# Designing a minibinder for the neck protein

Target, neck protein: MTLDELILDVQNELTFAKALPYSIPEQEIKRIITIAERYFYDNWKHAVEPRYLLIPNTVFTNPAFKVDRSIQLPDCVGFVHNVMEAKGGASMFGTMDLDFADNKFIGSEMFLTPFVGESIMYRTVIFSFLDLVKGFTIDTFAYDYNKNTRKLAILGRTPKGSQMVVHIAKKIPADDLYNDEVFQRYVRAKAKLRLGDLLTTFDYNLPGGIKPNYANLVTKAEAELAGVMDMMKTENTADFLYFARW

Starting binder: SSREEIKNLILGLIAGLQNAPSIKEMIRIAEAGYNEAKRMYEENPDDPEIRRTAKRVMELNEMLIKDLREQQ

The two are predicted to dock like this:
């Protein structure tokens, strides 16, 4: 579902309320969707998926890194769970075809490509490797990630001849988030609240002096939003270890 | 150490497979991971934990290679 399709679906929901010849402007619906996206990427377990970024050692000798000890991550990174050291073996597998000498920030589409060869077997193998590594002490780096600037600052030591593996929560594509039923319910409830707030504030009447029940619209939208928030809280708690699968 | 070495192999496999641009490259990575795990198995006759872990890494890479070849 595209943004335009979602906007249309929301407008169709609002205009089927026979109470109003008016709706909220398309730009206001877009603003509601944009704010909801940020909220869901931060608070909804199904809005993100776990990924591991490989950061080659050449990044840490780059002058851009030395200015502020930070690495610019792409905008699809929602949260950083951990920053780990990968020695020897990681360099065999991941980066020989990538040229980082051009002083480009890590986070090209190549590092965050779709799952190539994804299958049940692939997932089983990856999670089995994760289970095996939990039996060992993992060397980590102190870090700070600012989601607003998307800068991963490395505090303290940096890798010396090794690579860095960053465990992230990758934001799913916005079009996939727009297909999520919980997201759609949230957006519709927020749009109804905005419409009801506008109409009760200005006390609009229908032609012929008919006064719609705007308070009932607001009350129902508040109940729907509360139900969505409860569902998100319950689902996140049931899979509390989503961000701690590491 | 050998324990540090096998840990880094596993982390490298996870990151390498997730960043591989093609099925062909995933197969290459899994084959290299298998061979390195086999080396660690053979070079650590007196460490049962390393041998068990290395053997499991070999098994997992074999399973993955078989599956990936079926996708080609």
């Amino acid at each position: 579902m595209t943004l335009d399709e979602l906007i249309l679906d929301v407008q169709n929901e609002l205009t089927f309320a026979k109470a109003l010849p008016y709706s909220i402007p398309e730009q206001e619906i877009k603003r509601i969707i944009t704010i909801a996206e940020r909220y869901f990427y931060d608070n909804w377990k199904h809005a993100v998926e776990p990924r591991y970024l490989l950061i080659p050692n050449t990044v840490f000798t780059n002058p851009a890194f030395k200015v502020d000890r930070s690495i610019q991550l792409p905008d699809c990174v929602g949260f950083v769970h951990n920053v780990m050291e990968a020695k020897g073996g990681a360099s065999m597998f991941g980066t020989m075809d990538l040229d980082f000498a051009d002083n480009k920030f890590i986070g090209s589409e190549m590092f965050l490509t779709p799952f190539v060869g994804e299958s049940i077997m692939y997932r089983t193998v990856i999670f089995s490797f994760l289970d095996l590594v939990k039996g060992f002490t993992i060397d980590t780096f102190a870090y700070d990630y600012n989601k607003n600037t998307r800068k991963l600052a490395i505090l303290g030591r940096t890798p010396k001849g090794s690579q860095m593996v960053v465990h992230i929560a990758k934001k799913i594509p916005a079009d996939d988030l727009y297909n999520d039923e919980v997201f759609q319910r949230y957006v519709r409830a927020k749009a109804k609240l905005r419409l009801g707030d506008l109409l009760t504030t200005f006390d609009y009447n229908l032609p012929g002096g008919i006064k719609p029940n705007y308070a009932n619209l607001v009350t129902k939208a508040e109940a729907e939003l509360a139900g969505v928030m409860d569902m998100m809280k319950t689902e996140n708690t049931a899979d509390f270890l989503y961000f701690a699968r590491w | 150490s050998s324990r540090e070495e096998i840990k880094n192999l596993i982390l490298g496999l996870i990151a390498g497979l997730q960043n591989a641009p093609s099925i062909k490259e995933m197969i290459r990575i899994a084959e290299a991971g298998y061979n390195e795990a086999k080396r660690m198995y053979e070079e650590n006759p007196d460490d049962p934990e390393i041998r068990r872990t290395a053997k499991r890494v070999m098994e997992l890479n074999e399973m993955l290679i078989k599956d990936l070849r079926e996708q080609q």

All structures and binding effects here are computational predictions, not experimental measurements.

## The binder's helices and connecting loop

Problem: What would you expect if I29R/L60P were applied to the starting binder?

Solution: Expect weaker binding. Originally, I29 in binder helix 2 rests against target F93, and L60 in helix 3 against target V125, S128 and F129. The variant cannot be placed reliably on the target. Proline may disrupt the helix, and arginine brings charge to a hydrophobic contact. Neither substitution is kept.

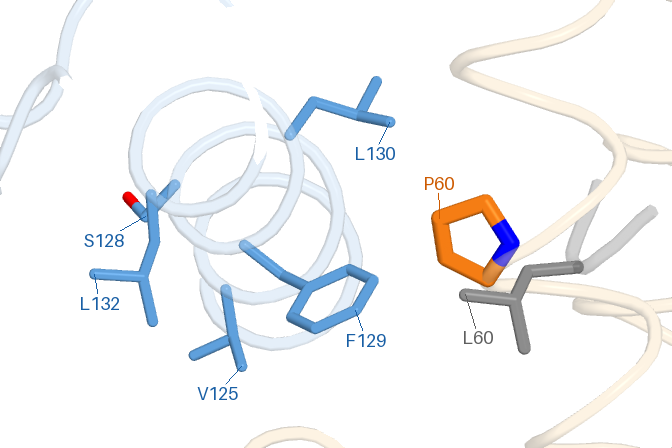
L60P near target V125, S128 and F129, with the old side chain gray, the new one orange and target residues blue. Throughout, dashed lines are the polar contacts of just the one model drawn; the text follows the consensus of the predictions, so the two can differ.

Problem: Might the N19G/S22L variant bind the target more poorly?

Solution: Yes, poorer binding is expected. N19 in helix 1 originally hydrogen-bonds to the backbone of target Y52, while loop residue S22 grazes target V116. The variant's placement is uncertain, but glycine removes the amide side chain and may loosen the helix. The starting design stays.

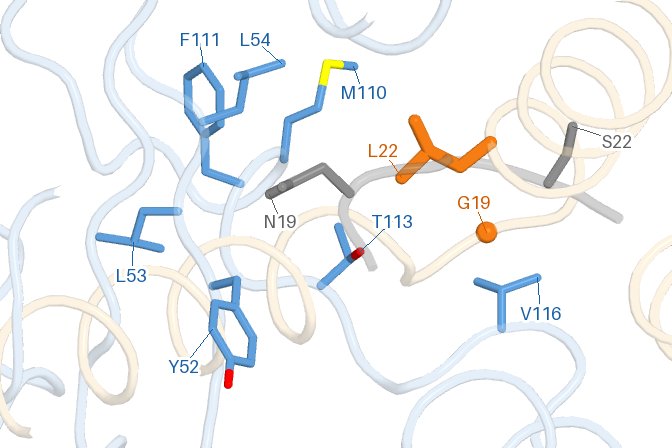
N19G/S22L overlaid on the earlier design's pose, near target Y52, L54 and V116.

Problem: Does I14M/A15Y bind more tightly or more loosely than the best design so far?

Solution: More loosely, the prediction says, so it is dropped. In helix 1, I14 sits against target Y52, F129 and L130, and A15 against target L54 and V165. No dependable arrangement emerges for the variant. Tyrosine may crowd alanine's space, or flexible methionine may fit less well than isoleucine.

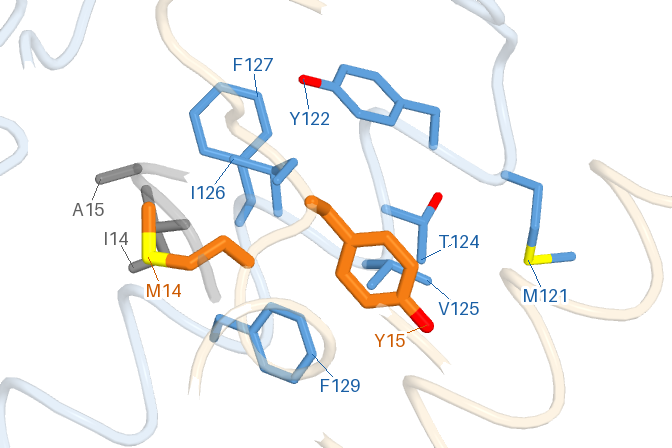
I14M/A15Y overlaid on the earlier design's pose, with target Y122, I126 and F129.

Problem: Does A20L/L68E bind more tightly than the best design so far?

Solution: No, it is predicted to bind less tightly and is set aside. Loop residue A20 only brushes target T113 and V116, as L68 in helix 3 does target G117. These marginal contacts do not explain the loss, and the new ones are uncertain.

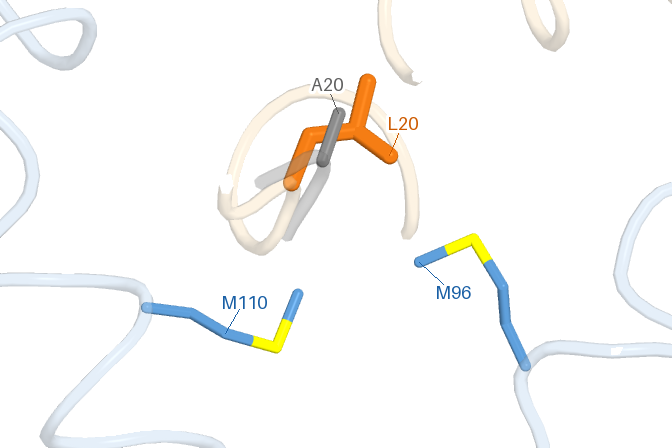
A20L with target M96 and M110.

Problem: What would you expect from applying I6L/Q18K?

Solution: Weaker binding is likely, by prediction. In helix 1, I6 leans on target F136, and Q18 hydrogen-bonds to the backbone of target Y52. The variant has no trustworthy placement, so altered packing and a lost hydrogen bond are only possible causes. The starting design remains.

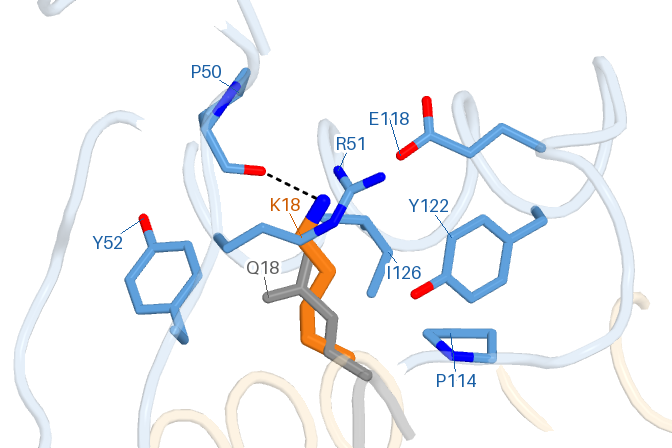
Q18K near target R51, Y52 and I126.

## Around target M92, F93 and F111

Problem: Might R28K/A32W be expected to bind more poorly?

Solution: No; predicted binding is similar. In helix 2, R28 hydrogen-bonds to the backbone of target M92 and F93, whereas K28 finds no lasting partner. Position 32 trades target M92 for M96, and binder I29 loses target F93. The tryptophan contact may offset these losses, but the variant is not adopted.

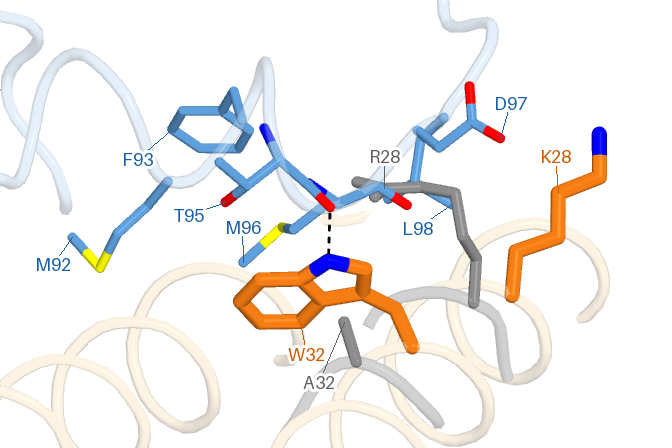
R28K/A32W near target M92, F93 and M96.

Problem: Can you tell whether P21R/T53I binds more tightly or more loosely than the best design so far?

Solution: More tightly, according to the prediction. Loop residue P21 only skims target V116, whereas R21 lies against target F111. In helix 3, I53 keeps threonine's contact with target F136 and may suit that aromatic ring better. Binder A15 loses target L54, and binder I23 loses target G117. Either substitution could drive the gain, and both are carried forward.

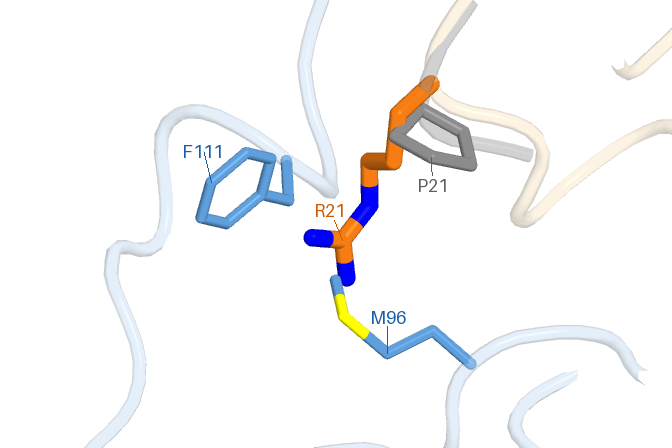
P21R with target M96 and F111.

Problem: Does adding G16F/N61D make the binder hold more tightly?

Solution: No, predicted binding is about as tight. G16 in helix 1 has no consistent contact, while F16 reaches target L54, A90, F93 and L98. Position 61 in helix 3 still hardly meets target F129. Binder A15 and N19 gain target L54 and M110 respectively, but binder R21 loses target F111. The extra packing brings no clear net benefit, and the pair is left out.

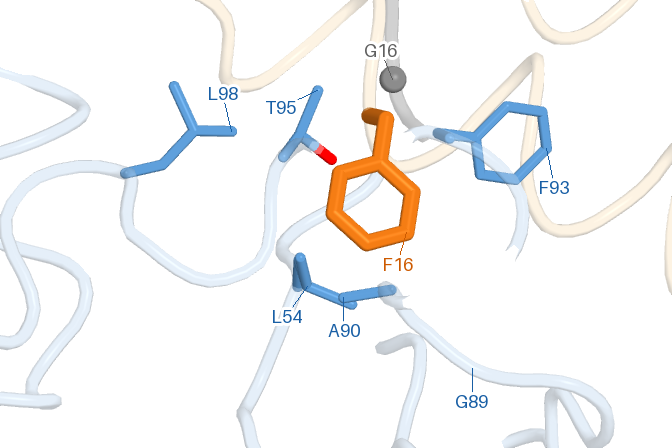
G16F among target L54, A90, F93 and L98.

Problem: What would you expect if R28K/N61L were applied?

Solution: Expect weaker binding. K28 gives up arginine's hydrogen bond to the backbone of target F93, while L61 settles against target F129. Binder A15 regains target L54, and binder R21 loses target F111. Since R28K also appears in a roughly neutral pair, it cannot simply take the blame. Neither substitution is kept.

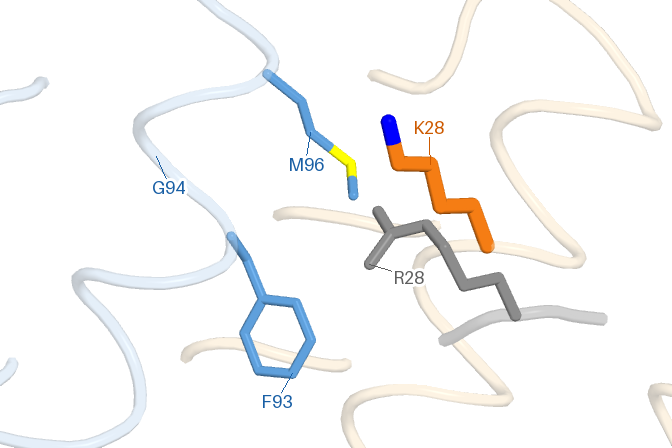
R28K near target F93, G94 and M96.

## The target's M121–G135 helix and its surroundings

Problem: Might Q18R/D67E bind the target more poorly?

Solution: Yes, much poorer binding is expected. Binder Q18 touches target R51 and bonds to the Y52 backbone; D67 in helix 3 hydrogen-bonds to target S119 and touches M121. The variant cannot be positioned with confidence and is dropped. Arginine may repel target R51, and the longer glutamate may misalign the bond to S119.

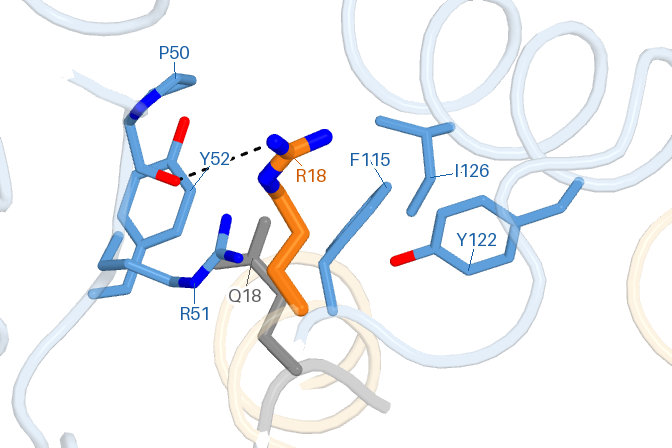
Q18R near target R51, Y52 and Y122.

Problem: Does R3G/K7N bind more tightly or more loosely than the best design so far?

Solution: More loosely, by prediction, so it is not retained. Early in helix 1, position 3 scarcely reaches target F136 either way. N7 keeps target F136 and I138, adds V133, and moves its hydrogen bond from the backbone of target T137 to that of F136. Binder L11, A15 and I50 also gain contacts, so packing does not explain the loss. Glycine may destabilize the helix, or losing positive charge near target D139 may matter.

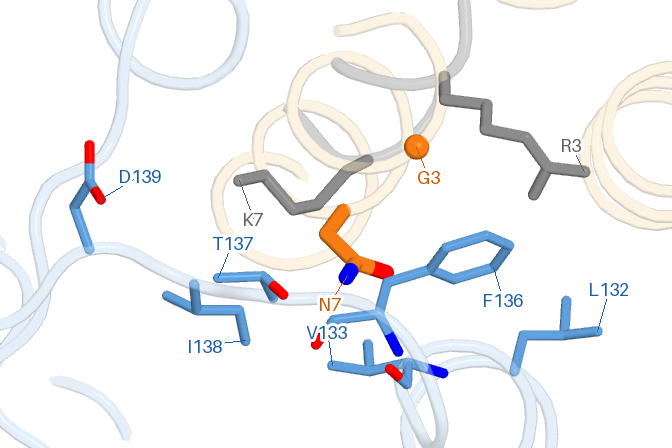
R3G/K7N near target F136, T137, I138 and D139.

Problem: Does I14K/G33Y bind more tightly than the best design so far?

Solution: No, far weaker binding is predicted, and the pair is discarded. The new contacts are unresolved, but lysine would put a charge where I14 meets target Y52, F129 and L130, probably a costly burial. G33 in helix 2 only grazes target F93 and may lack room for tyrosine.

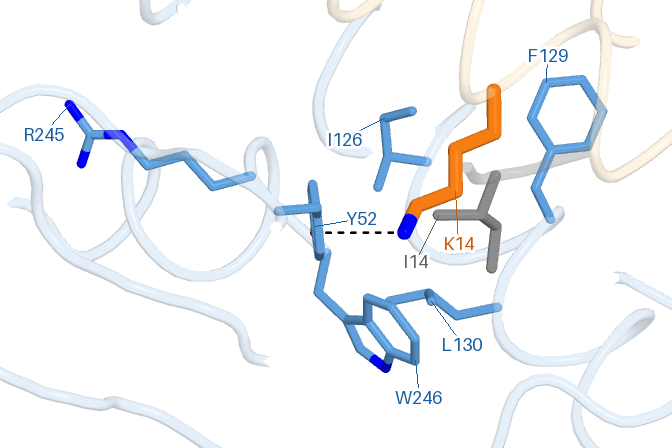
I14K among target Y52, F129 and L130.

Problem: What would you expect from L13Y/L60F?

Solution: Expect much weaker binding. L13 in helix 1 nestles against target F93 and F129, and binder L60 against target V125, S128 and F129. Larger aromatic side chains could crowd this shared patch, although no reliable arrangement is available to confirm it. Both leucines stay.

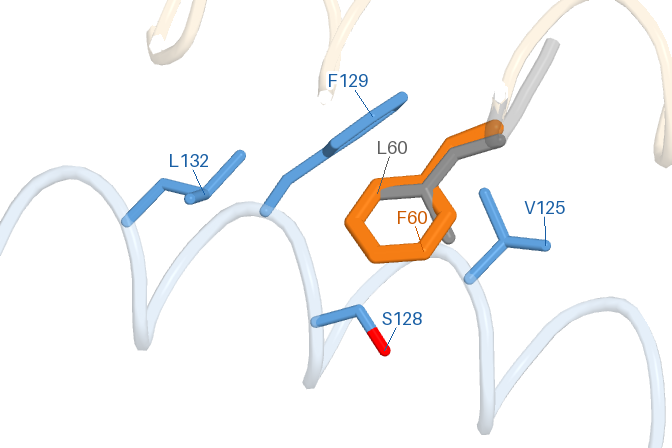
L60F near target V125, S128 and F129.

Problem: Might V57W/D67V be expected to bind more poorly?

Solution: Yes, far poorer binding is predicted. In helix 3, V57 contacts target F129, and D67 bonds to target S119. Where the variant sits is unclear. Tryptophan may be too bulky, and valine's side chain cannot form aspartate's hydrogen bond. The best design so far stands.

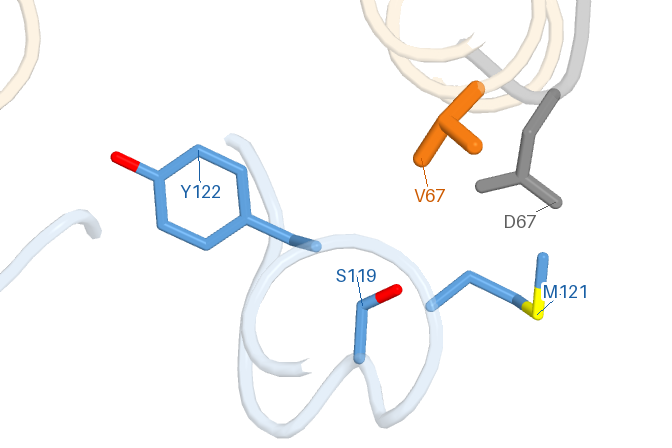
D67V near target S119, M121 and Y122.

## Helix 1 beside the target's strands and loops

Problem: Would you say N8D/Q18K binds more tightly or more loosely than the best design so far?

Solution: More loosely, the prediction indicates. Binder D8 preserves asparagine's packing and hydrogen bond with target K87 and adds A86. Binder K18 touches target Y52 and I126, but loses the bond to the Y52 backbone and sits near positively charged target R51. These costs may outweigh a new bond from the backbone of binder L17 to target Y122, consistent with the other Q18 variants. The pair is dropped.

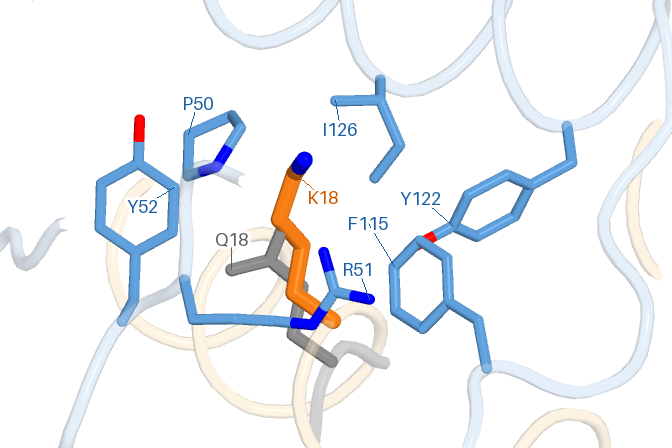
Q18K beside target R51, Y52 and I126.

Problem: Does G12L/R56E bind more tightly than the best design so far?

Solution: Yes, far tighter binding is predicted. G12 in helix 1 hardly reaches target A90 and F93, whereas L12 contacts target A86, G88, F93 and Q163. Position 56 in helix 3 stays against target L132. Binder R3 gains a hydrogen bond to the backbone of target G135, K7 a salt bridge with target D139, and L11 contact with target W246. Leucine plausibly fills a gap and steadies the helix, though its effect is not isolated. Both substitutions are carried forward.

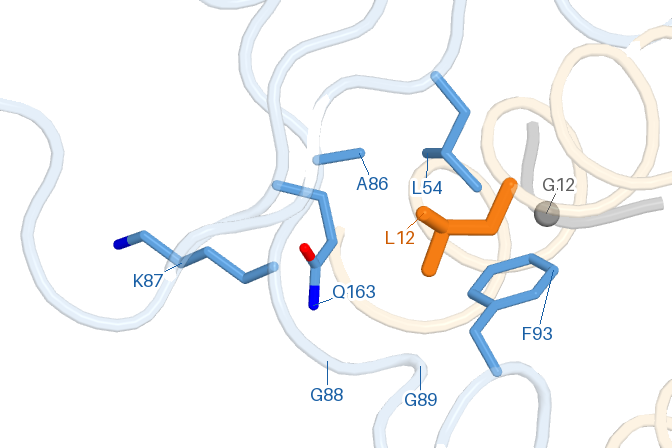
G12L among target A86, G88, F93 and Q163.

Problem: What would you expect if L11D/L60K were added?

Solution: Expect far weaker binding. L11 in helix 1 lies against target V133, I138 and W246, and binder L60 against target V125, S128 and F129. The variant finds no convincing position, perhaps because both charges would have to shed water to enter largely hydrophobic sites. Neither is kept.

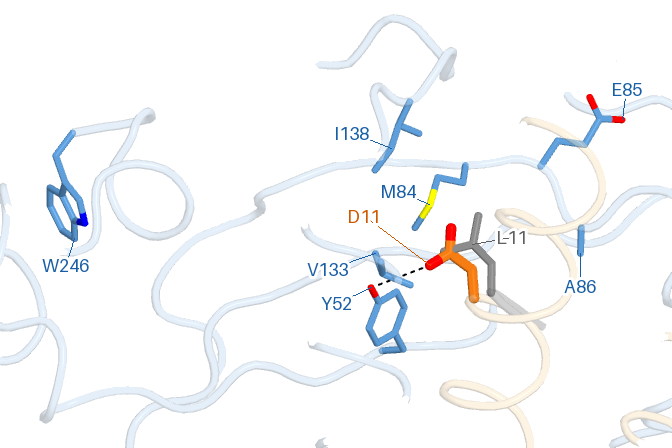
L11D near target V133, I138 and W246.

Problem: Might A15V/E56R bind the target more poorly?

Solution: Yes, much poorer binding is expected, and the pair is rejected. Binder V15 keeps target L54 and V165 and adds Y52, while position 56 still touches target L132. Binder I10 gains target L132, but R3 loses target G135 and F136, and K7 loses target I138. Branched valine may displace helix 1, or restoring arginine may undo a benefit of E56; the two cannot be separated here.

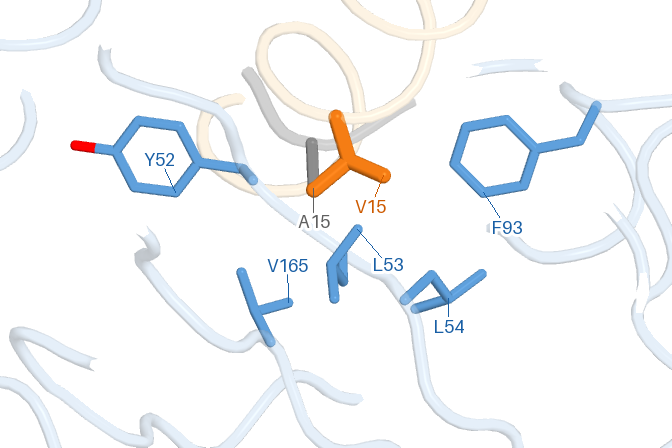
A15V near target Y52, L54 and V165.

## The whole interface

The best design overall carries G12L/P21R/T53I/R56E and is predicted to bind far better than the starting binder, with a confidently modelled interface.

Final binder: SSREEIKNLILLLIAGLQNARSIKEMIRIAEAGYNEAKRMYEENPDDPEIRRIAKEVMELNEMLIKDLREQQ

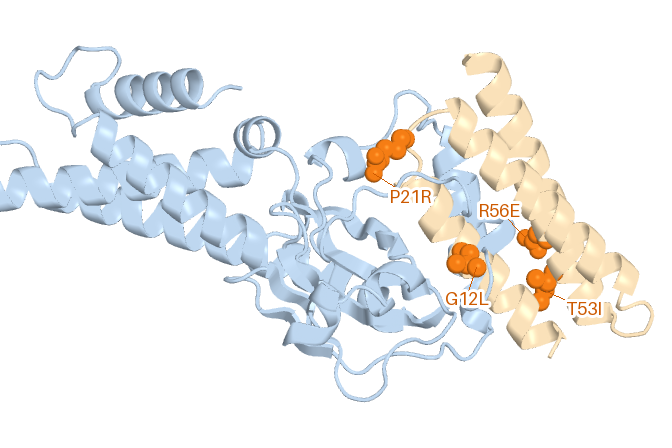
The final complex, with the target pale blue, the binder pale orange and side chains that differ from the start as orange spheres.

The predictions favor a closely fitted aliphatic face on binder helices 1 and 3. I10, L11, L13, I14, V57, L60 and L64 cover the target's hydrophobic surface around V125, F129 and V133. Binder L12 reaches target A86 and F93, I6 and I53 meet target F136, and small A15 fits beside target L54 and V165.

Around this face, they favor matched polar partners: binder K7 with target D139, Q18 and N19 with the backbone of target Y52, and D67 with target S119. In the final model, binder R21 forms salt bridges with target D97 and D99. R21 with I53, and L12 with E56, are supported only as pairs.

Because every variant changes two positions, the cautions are also inferences. The predictions favor avoiding charge at binder positions 11, 14 and 60, positive charge at 18, proline at 60, and extra bulk at 13, 15, 57 and 60.